# A nanobody against the helical surface of a Cro-like repressor

The surface that the nanobody covered on the phage Cro-like repressor of Lactobacillus hokkaidonensis was made of helices and their adjoining loops, with leucines lying among polar and charged side chains.

Target sequence: MNVEITKKSINIRYIKQLREKNHLSQTQVSKLIGLTSPDKYNRRENGDFNFQATELQALSQLFNVKMENFFF

Starting nanobody (VHH) sequence: ELQLVESGGGLVQAGGSLTVSCAASGRISSIIYVGWSRQAPGKERELVAGIFDDGSITYADTVKGRFTISRDNAKNTLYLQMNSLKPEDTAMYYCAAARGNSGGESVFYWGQGTQVTVSG

The two are predicted to dock like this:
């Protein structure tokens, strides 16, 4: 049996939509997911740097959304 | 560890008012966020109102002007005063808190929820 491992992309647009729907600033979300500055969050939401697994886990808890939903 | 217990939910007529409470016990240090979220059947959980450690407050657009979040630090209790209730406010209301970590992940704590049902 062959096991296929597929690399999935992060759905940044969905994350941005969740943040805006919940009326949270980038500064507020950066605190909630453990980033030291809003600049670091901005880089993630702009696609300049990837959200890390622990940050996605925090977003999952904040929005009560399954981790797999953050990927295409 | 931090525990959150909601109370005050119930059945209320449309146009009515209700206050829900959340009592916190255990380790309170480094809490950067306290707030209320709600989840109606078949819908995603949504943030209703929250207070951050810098004093900033956020409300969902659907509740602005009708709901007021407040806290009593002496009692370690968070409140949500809900006025002009509508049937679409019917949901399980959850108290939430986040503990910050300067070098890593935040830890979220959730209560078990209190049901608010708005009829009429």

All structures and outcomes described here came from computation, and none was measured in an experiment. Numbering runs sequentially along each chain, without an antibody scheme. Target residues are labelled as such, and all others belong to the binder's framework or its three binding loops, CDR1 to CDR3. Each trial was built on and compared with the parent sequence, the best design up to that point.

## The CDR2 and CDR3 sides of the interface

Trial 1 made the swaps Phe52Ile/Tyr59Leu in CDR2. Phe52 had rested against target Leu24, Gln28 and Leu32, while Tyr59 only grazed target His23. The pair was predicted to be tolerated. Ile52 kept target Gln28 and Leu32 but not Leu24, and Leu59 remained peripheral. Asp54 lost its salt bridge to target Lys31, but gains such as Tyr33 meeting target Leu62 may have compensated.

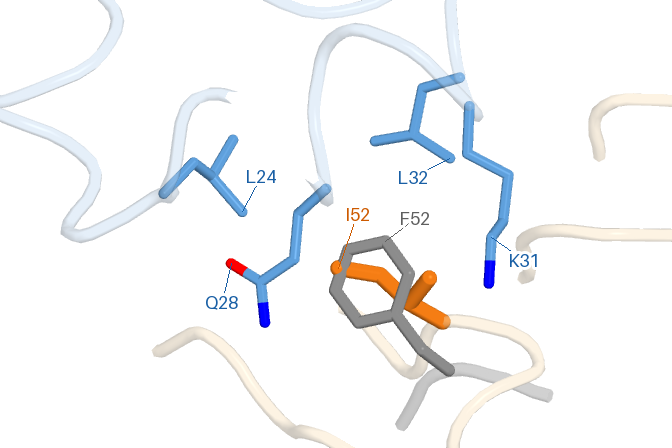
Phe52Ile beside target Leu24, Gln28, Lys31 and Leu32, with the old side chain gray, the new one orange and target residues blue. Here and below, any dashes link polar atoms that lie close in one sampled model; the text follows the consensus of the predictions, so the two can differ.

In trial 2, Glu105Thr changed a CDR3 residue that leaned on target Thr54. The variant scored level with the parent sequence. Threonine touched target Ala58 as well as Thr54, and the glutamate's charge appeared dispensable.

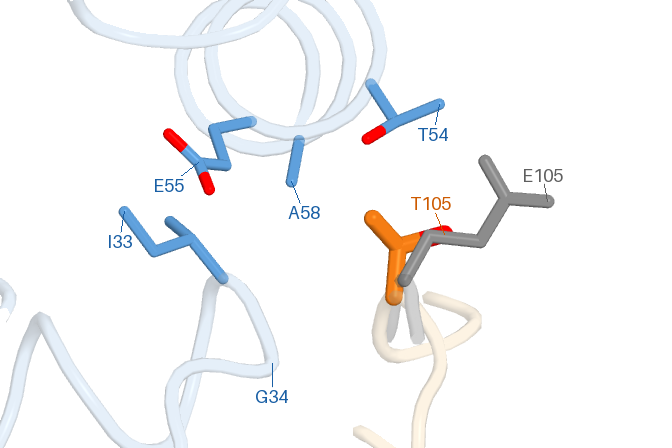
Glu105Thr near target Thr54, Glu55 and Ala58.

Trial 3 introduced Ile57Thr at a CDR2 position with no steady target contact. It scored above the parent sequence and was carried forward. Thr57 only brushed target Gln28, but neighbouring Thr58 gained a hydrogen bond to the backbone of target Asn22. The benefit may have been indirect, arising from how this stretch of CDR2 settled.

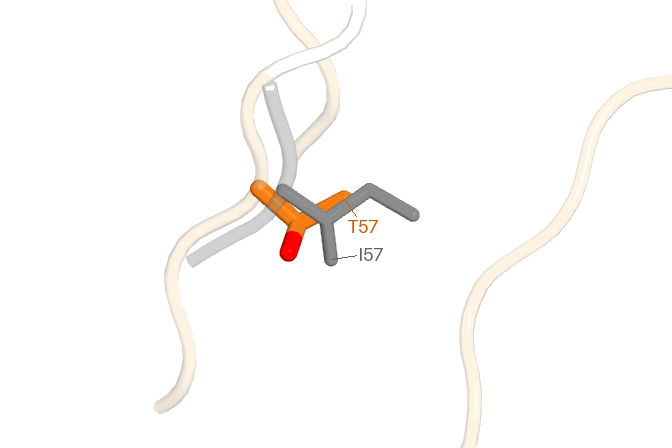
Ile57Thr, with no target residue near enough to be drawn.

Ser106Tyr, in trial 4, replaced a CDR3 serine that hydrogen-bonded to the backbone of target Lys31 and Leu32. The swap was predicted to be damaging. Tyrosine lay across target Leu32, Ile33, Gly34 and Ala58 and bonded to the backbone of target Ile33, while Phe108 lost target Ala58. The added packing apparently did not repay the loss of the serine's bonds and the disturbance to Phe108.

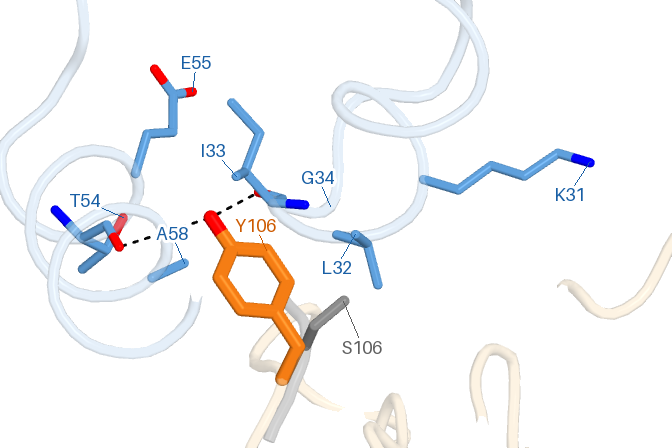
Ser106Tyr with target Lys31, Leu32, Ile33, Gly34 and Ala58.

## Around target Gln28, Lys31 and Leu32

Trial 5 tested Phe52Ser, removing the ring that covered target Leu24, Gln28 and Leu32. It scored far below the parent sequence. No reliable binding pose emerged, so new contacts could not be assigned. A small polar side chain was probably a poor cover for the two leucines.

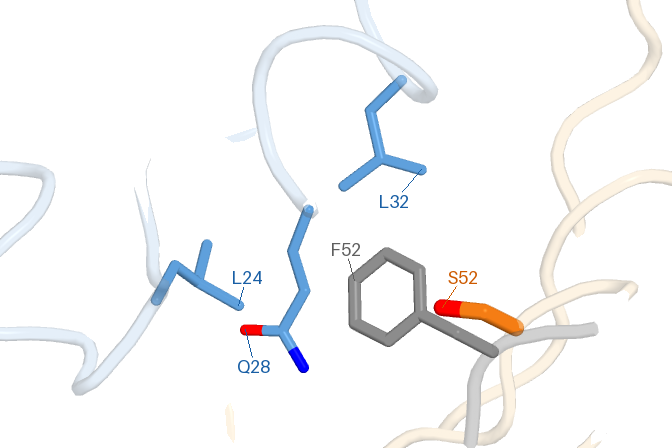
Phe52Ser with target Leu24, Gln28 and Leu32.

Trial 6 combined Asp54Ile/Ser56Val in CDR2, where Asp54 formed a salt bridge with target Lys31 and Ser56 a hydrogen bond with target Gln28. The combination was predicted to be severely damaging, and the binder could not be placed with confidence. Neither hydrophobic side chain could supply those polar interactions, a plausible cause, although the cost could not be divided between them.

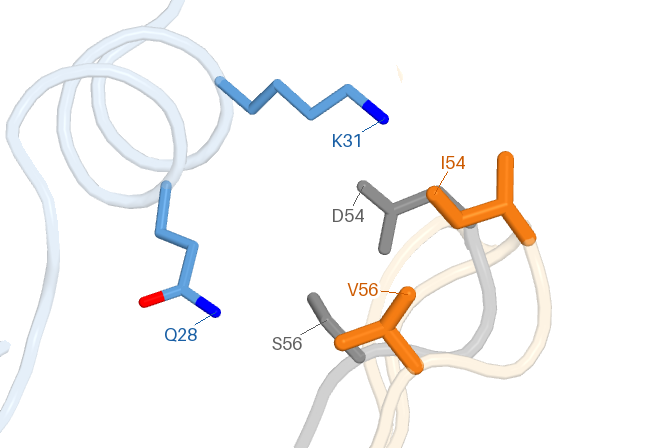
Asp54Ile/Ser56Val beside target Gln28 and Lys31.

In trial 7, Asp54Tyr alone changed that salt-bridge partner of target Lys31. The result fell below the parent sequence. Tyrosine packed against the lysine without pairing with its charge. Contacts shifted elsewhere too: Glu44 gained a salt bridge to target Lys21, while Thr58 lost target Asn22 and Leu24. A negative charge seemed more useful at position 54 than bulk.

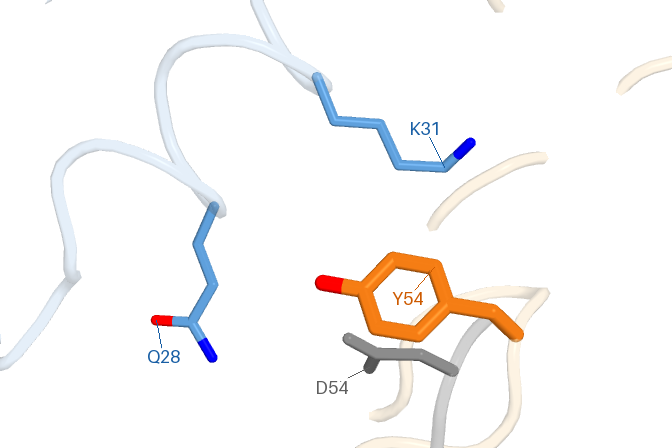
Asp54Tyr beside target Gln28 and Lys31.

Trial 8 paired Ser106Arg/Phe108Ile in CDR3. Ser106 had bonded to the backbone of target Lys31 and Leu32, and Phe108 had contacted target Leu32, Ala58, Gln61 and Leu62. Together the swaps were predicted to be tolerated. Arg106 kept the bond to target Lys31 and lay along target Leu32, Ile33 and Gly34, whereas Ile108 held only target Gln61. The arginine's reach, or new framework bonds to target Lys21 and Asn22, may have offset the missing ring.

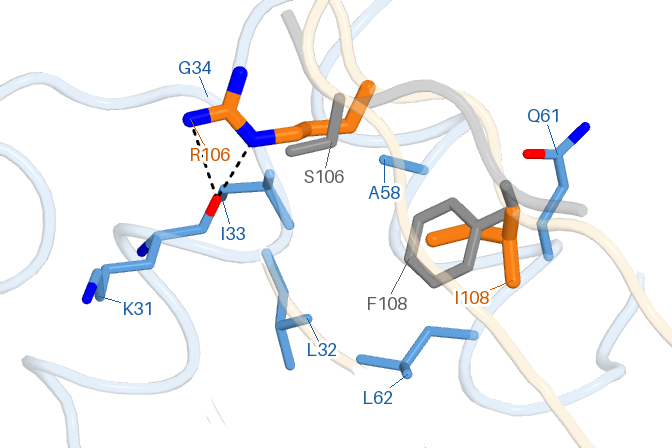
Ser106Arg/Phe108Ile with target Lys31, Leu32, Ala58, Gln61 and Leu62.

## The target's leucine patch and its flanking loops

Trial 9 made Phe52Leu/Thr58Asn. Phe52 had covered target Leu24, Gln28 and Leu32, while Thr58 touched target Leu24 and bonded to the backbone of target Asn22 and His23. The variant scored about the same as the parent sequence and was not kept. Leu52 lost target Leu24, and Asn58 retained target Asn22 and Leu24. Asp61 gained a backbone-to-backbone hydrogen bond with target Lys21. Either both swaps were neutral or their effects cancelled.

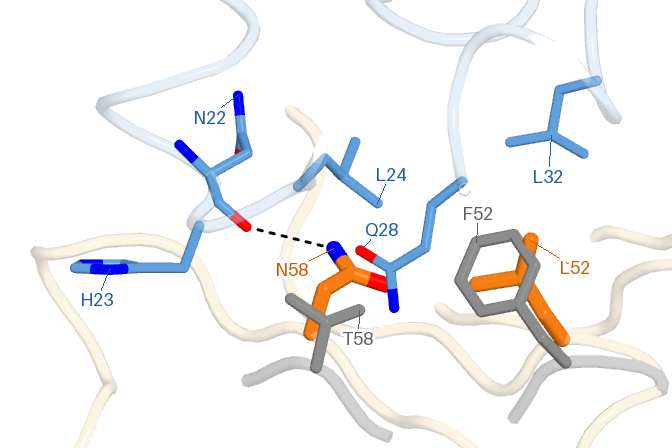
Phe52Leu/Thr58Asn with target Asn22, His23, Leu24, Gln28 and Leu32.

Glu105Asp, in trial 10, shortened the acidic side chain resting on target Thr54. It was predicted to make little difference. Aspartate kept that contact, again suggesting an undemanding position.

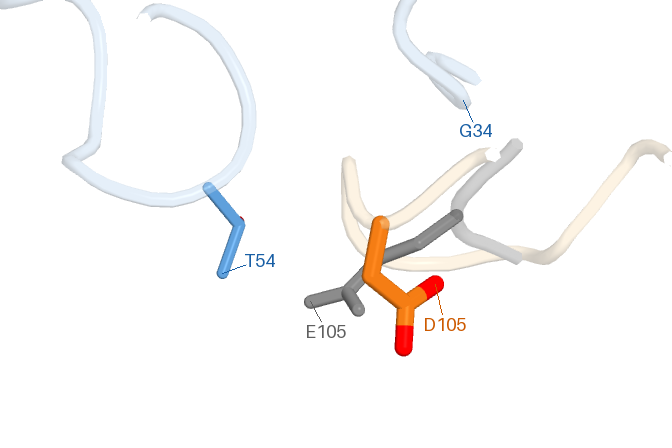
Glu105Asp near target Gly34 and Thr54.

Trial 11 introduced Phe52Asn/Tyr59Asp, replacing the ring over target Leu24, Gln28 and Leu32 and the one skimming target His23. The pair scored far below the parent sequence and gave no dependable pose. Polarity at position 52 was a likely cause, given the serine result, but the new charge at 59 could also have contributed.

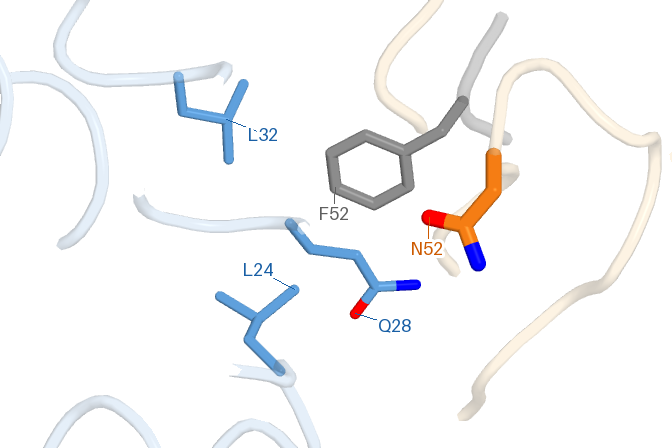
Phe52Asn, with the variant laid onto the earlier design's pose, beside target Leu24, Gln28 and Leu32.

In trial 12, Gly104Arg put a long, charged side chain on a CDR3 residue that scarcely reached target Gly34. The swap was predicted to be tolerated. Arginine made only glancing contact with target Ile33 and Gly34, so it probably stayed mostly in solvent.

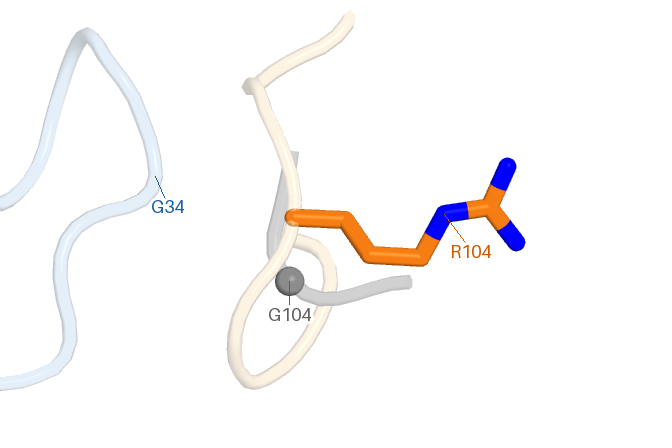
Gly104Arg near target Gly34.

Trial 13 tested Thr58Asn alone, at the threonine that touched target Leu24 and bonded to the backbone of target Asn22 and His23. It scored far above the parent sequence and was carried forward alongside Thr57. Asn58 kept target Asn22 and Leu24, Asp61 gained the backbone bond to target Lys21, and Lys64 settled against target His23. Since Asn58 added no contact itself, better seating of the nearby framework may have been responsible. The comparison with trial 9 implied that Phe52Leu had cancelled this benefit there.

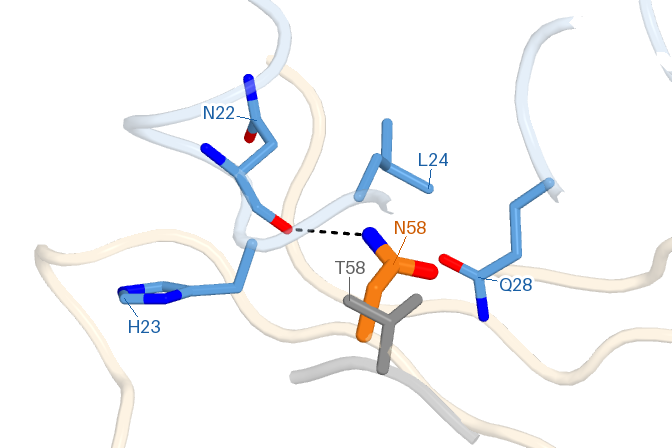
Thr58Asn with target Asn22, His23, Leu24 and Gln28.

Trial 14 applied Phe52Asn by itself to the new parent sequence, where the ring still covered target Leu24, Gln28 and Leu32. This was predicted to be severely damaging, and no trustworthy pose was found. Asparagine at 52 thus did harm without any swap at 59, consistent with a need for hydrophobic cover.

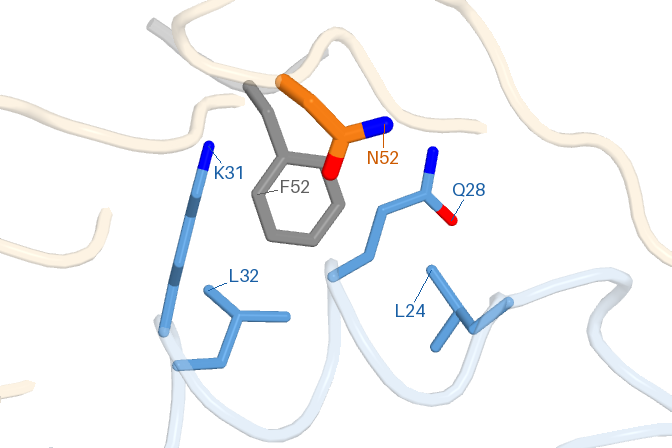
Phe52Asn with target Leu24, Gln28, Lys31 and Leu32.

## Where the three CDRs met target Leu32

Trial 15 combined Ser56Arg/Ala98Lys. Ser56 had hydrogen-bonded to target Gln28, and Ala98 in CDR3 had just reached target Leu32. The variant scored far below the parent sequence. Arg56 lost the bond, and although Lys98 packed against target Leu32, Ile32 lost its packing there and Ser106 its backbone bond. A long, charged side chain may have crowded this site, but neither swap was tested alone.

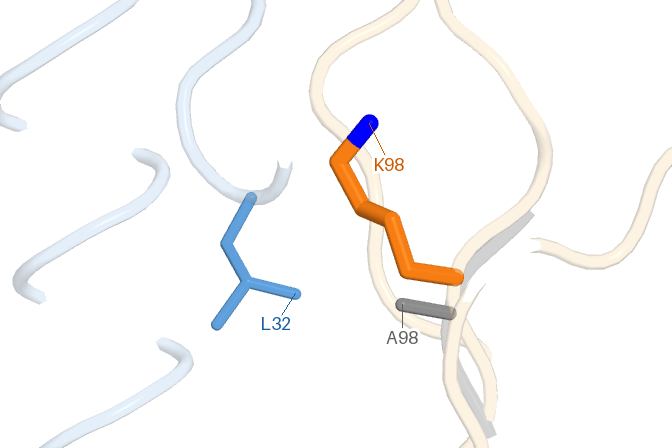
Ala98Lys beside target Leu32.

Trial 16 made Ala98Val/Gly100Ile in CDR3, where Ala98 grazed target Leu32 and Gly100 had no steady partner. The pair was predicted to be advantageous, and both swaps joined the parent sequence. Val98 packed against target Leu32, while Ile100 brushed target Lys31 and Gly34. Phe108 regained target Ala58, and Glu44 bonded to target Asn64. Valine plausibly filled a small hydrophobic gap, though the credit belonged to the pair.

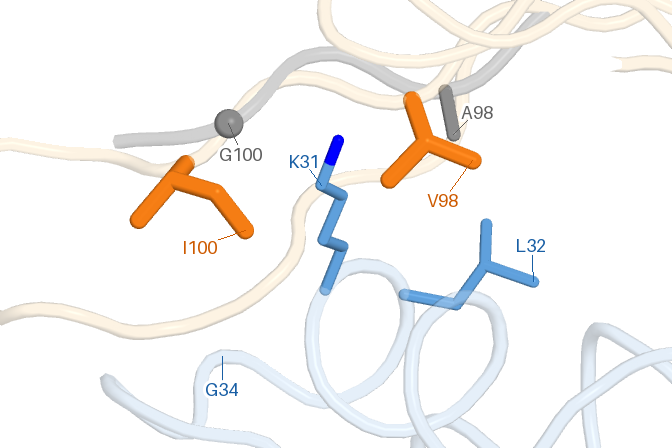
Ala98Val/Gly100Ile with target Lys31, Leu32 and Gly34.

In trial 17, Tyr33Asp/Phe52Trp changed two rings on target Leu32: Tyr33 of CDR1, and Phe52, which also met target Leu24 and Gln28. The design scored far below the parent sequence, with no convincing pose. A charge beside the leucine, an oversized ring or both could have been responsible, so tryptophan's own effect remained unknown.

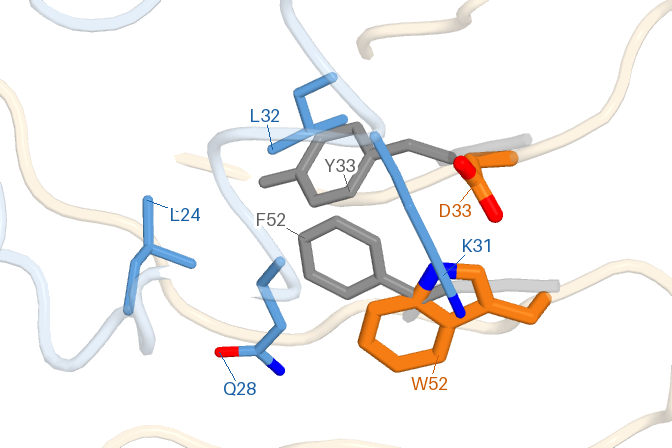
Tyr33Asp/Phe52Trp with target Leu24, Gln28, Lys31 and Leu32.

## The flanks at target Gln61 and Asn22

Phe108Thr, in trial 18, replaced the CDR3 ring lying on target Ala58, Gln61 and Leu62. It was predicted to be damaging. Thr108 held only target Gln61, through packing and a backbone hydrogen bond, and Glu44 and Arg45 lost their bonds to target Asn64. Reduced hydrophobic cover was a likely cause. Isoleucine had been tolerated with similarly limited contact, but it was more hydrophobic and came with Arg106.

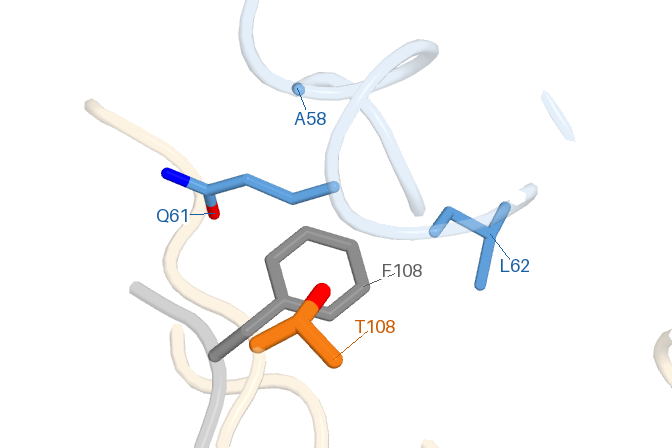
Phe108Thr with target Ala58, Gln61 and Leu62.

Trial 19 tested Asn58Trp, where asparagine touched target Leu24 and bonded to the backbone of target Asn22. It scored below the parent sequence. Tryptophan packed against target Asn22 and Leu24 and bonded to the backbone of target His23. However, Phe52 lost target Leu24, Ser56 its bond to target Gln28, and Asp61 its bond to target Lys21. The large ring seemed to make its contacts at its neighbours' expense.

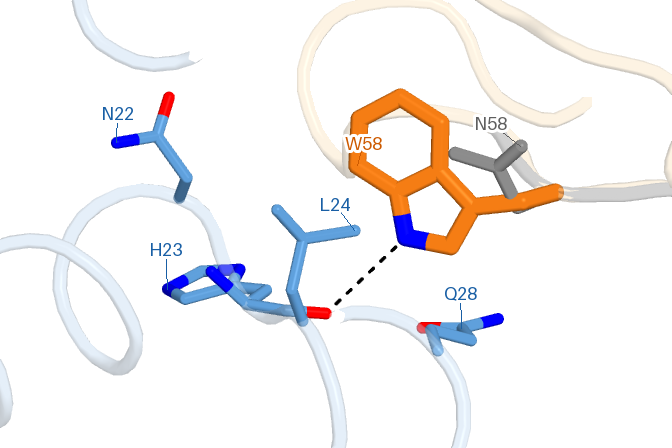
Asn58Trp, with the old binder laid onto the new pose, beside target Asn22, His23, Leu24 and Gln28.

## The whole interface

The best design came from trial 16. It carried Ile57Thr/Thr58Asn/Ala98Val/Gly100Ile, scored far above the start and had a confidently predicted interface.

Final sequence: ELQLVESGGGLVQAGGSLTVSCAASGRISSIIYVGWSRQAPGKERELVAGIFDDGSTNYADTVKGRFTISRDNAKNTLYLQMNSLKPEDTAMYYCAAVRINSGGESVFYWGQGTQVTVSG

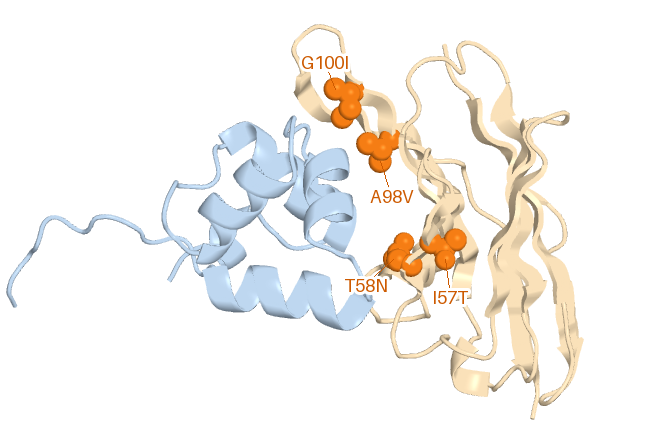
The final complex, with the target pale blue, the binder pale orange and side chains that differ from the start as orange spheres.

The predictions favored hydrophobic cover around target Leu32, supplied by Ile32, Tyr33, Phe52 and Val98, the last tested only with Ile100. Phenylalanine was the best-supported choice at 52: isoleucine was tolerated in a pair, leucine appeared costly, and serine and asparagine were severely damaging. Phe108 extended the cover to target Ala58, Gln61 and Leu62.

Around this centre, the predictions favored compact polar residues: Asp53 and Asp54 facing target Lys31, Ser56 and Thr57 beside target Gln28, and Asn58 and Ser106 bonding to the target backbone, with framework Asp61 meeting target Lys21 and His23. Positions 104 and 105 accepted the swaps tried without benefit. The changes to avoid, by these predictions, were small polar residues at 52 or 108, loss of the acid at 54, and large aromatic rings at 58 or 106, where new contacts came at the price of existing ones.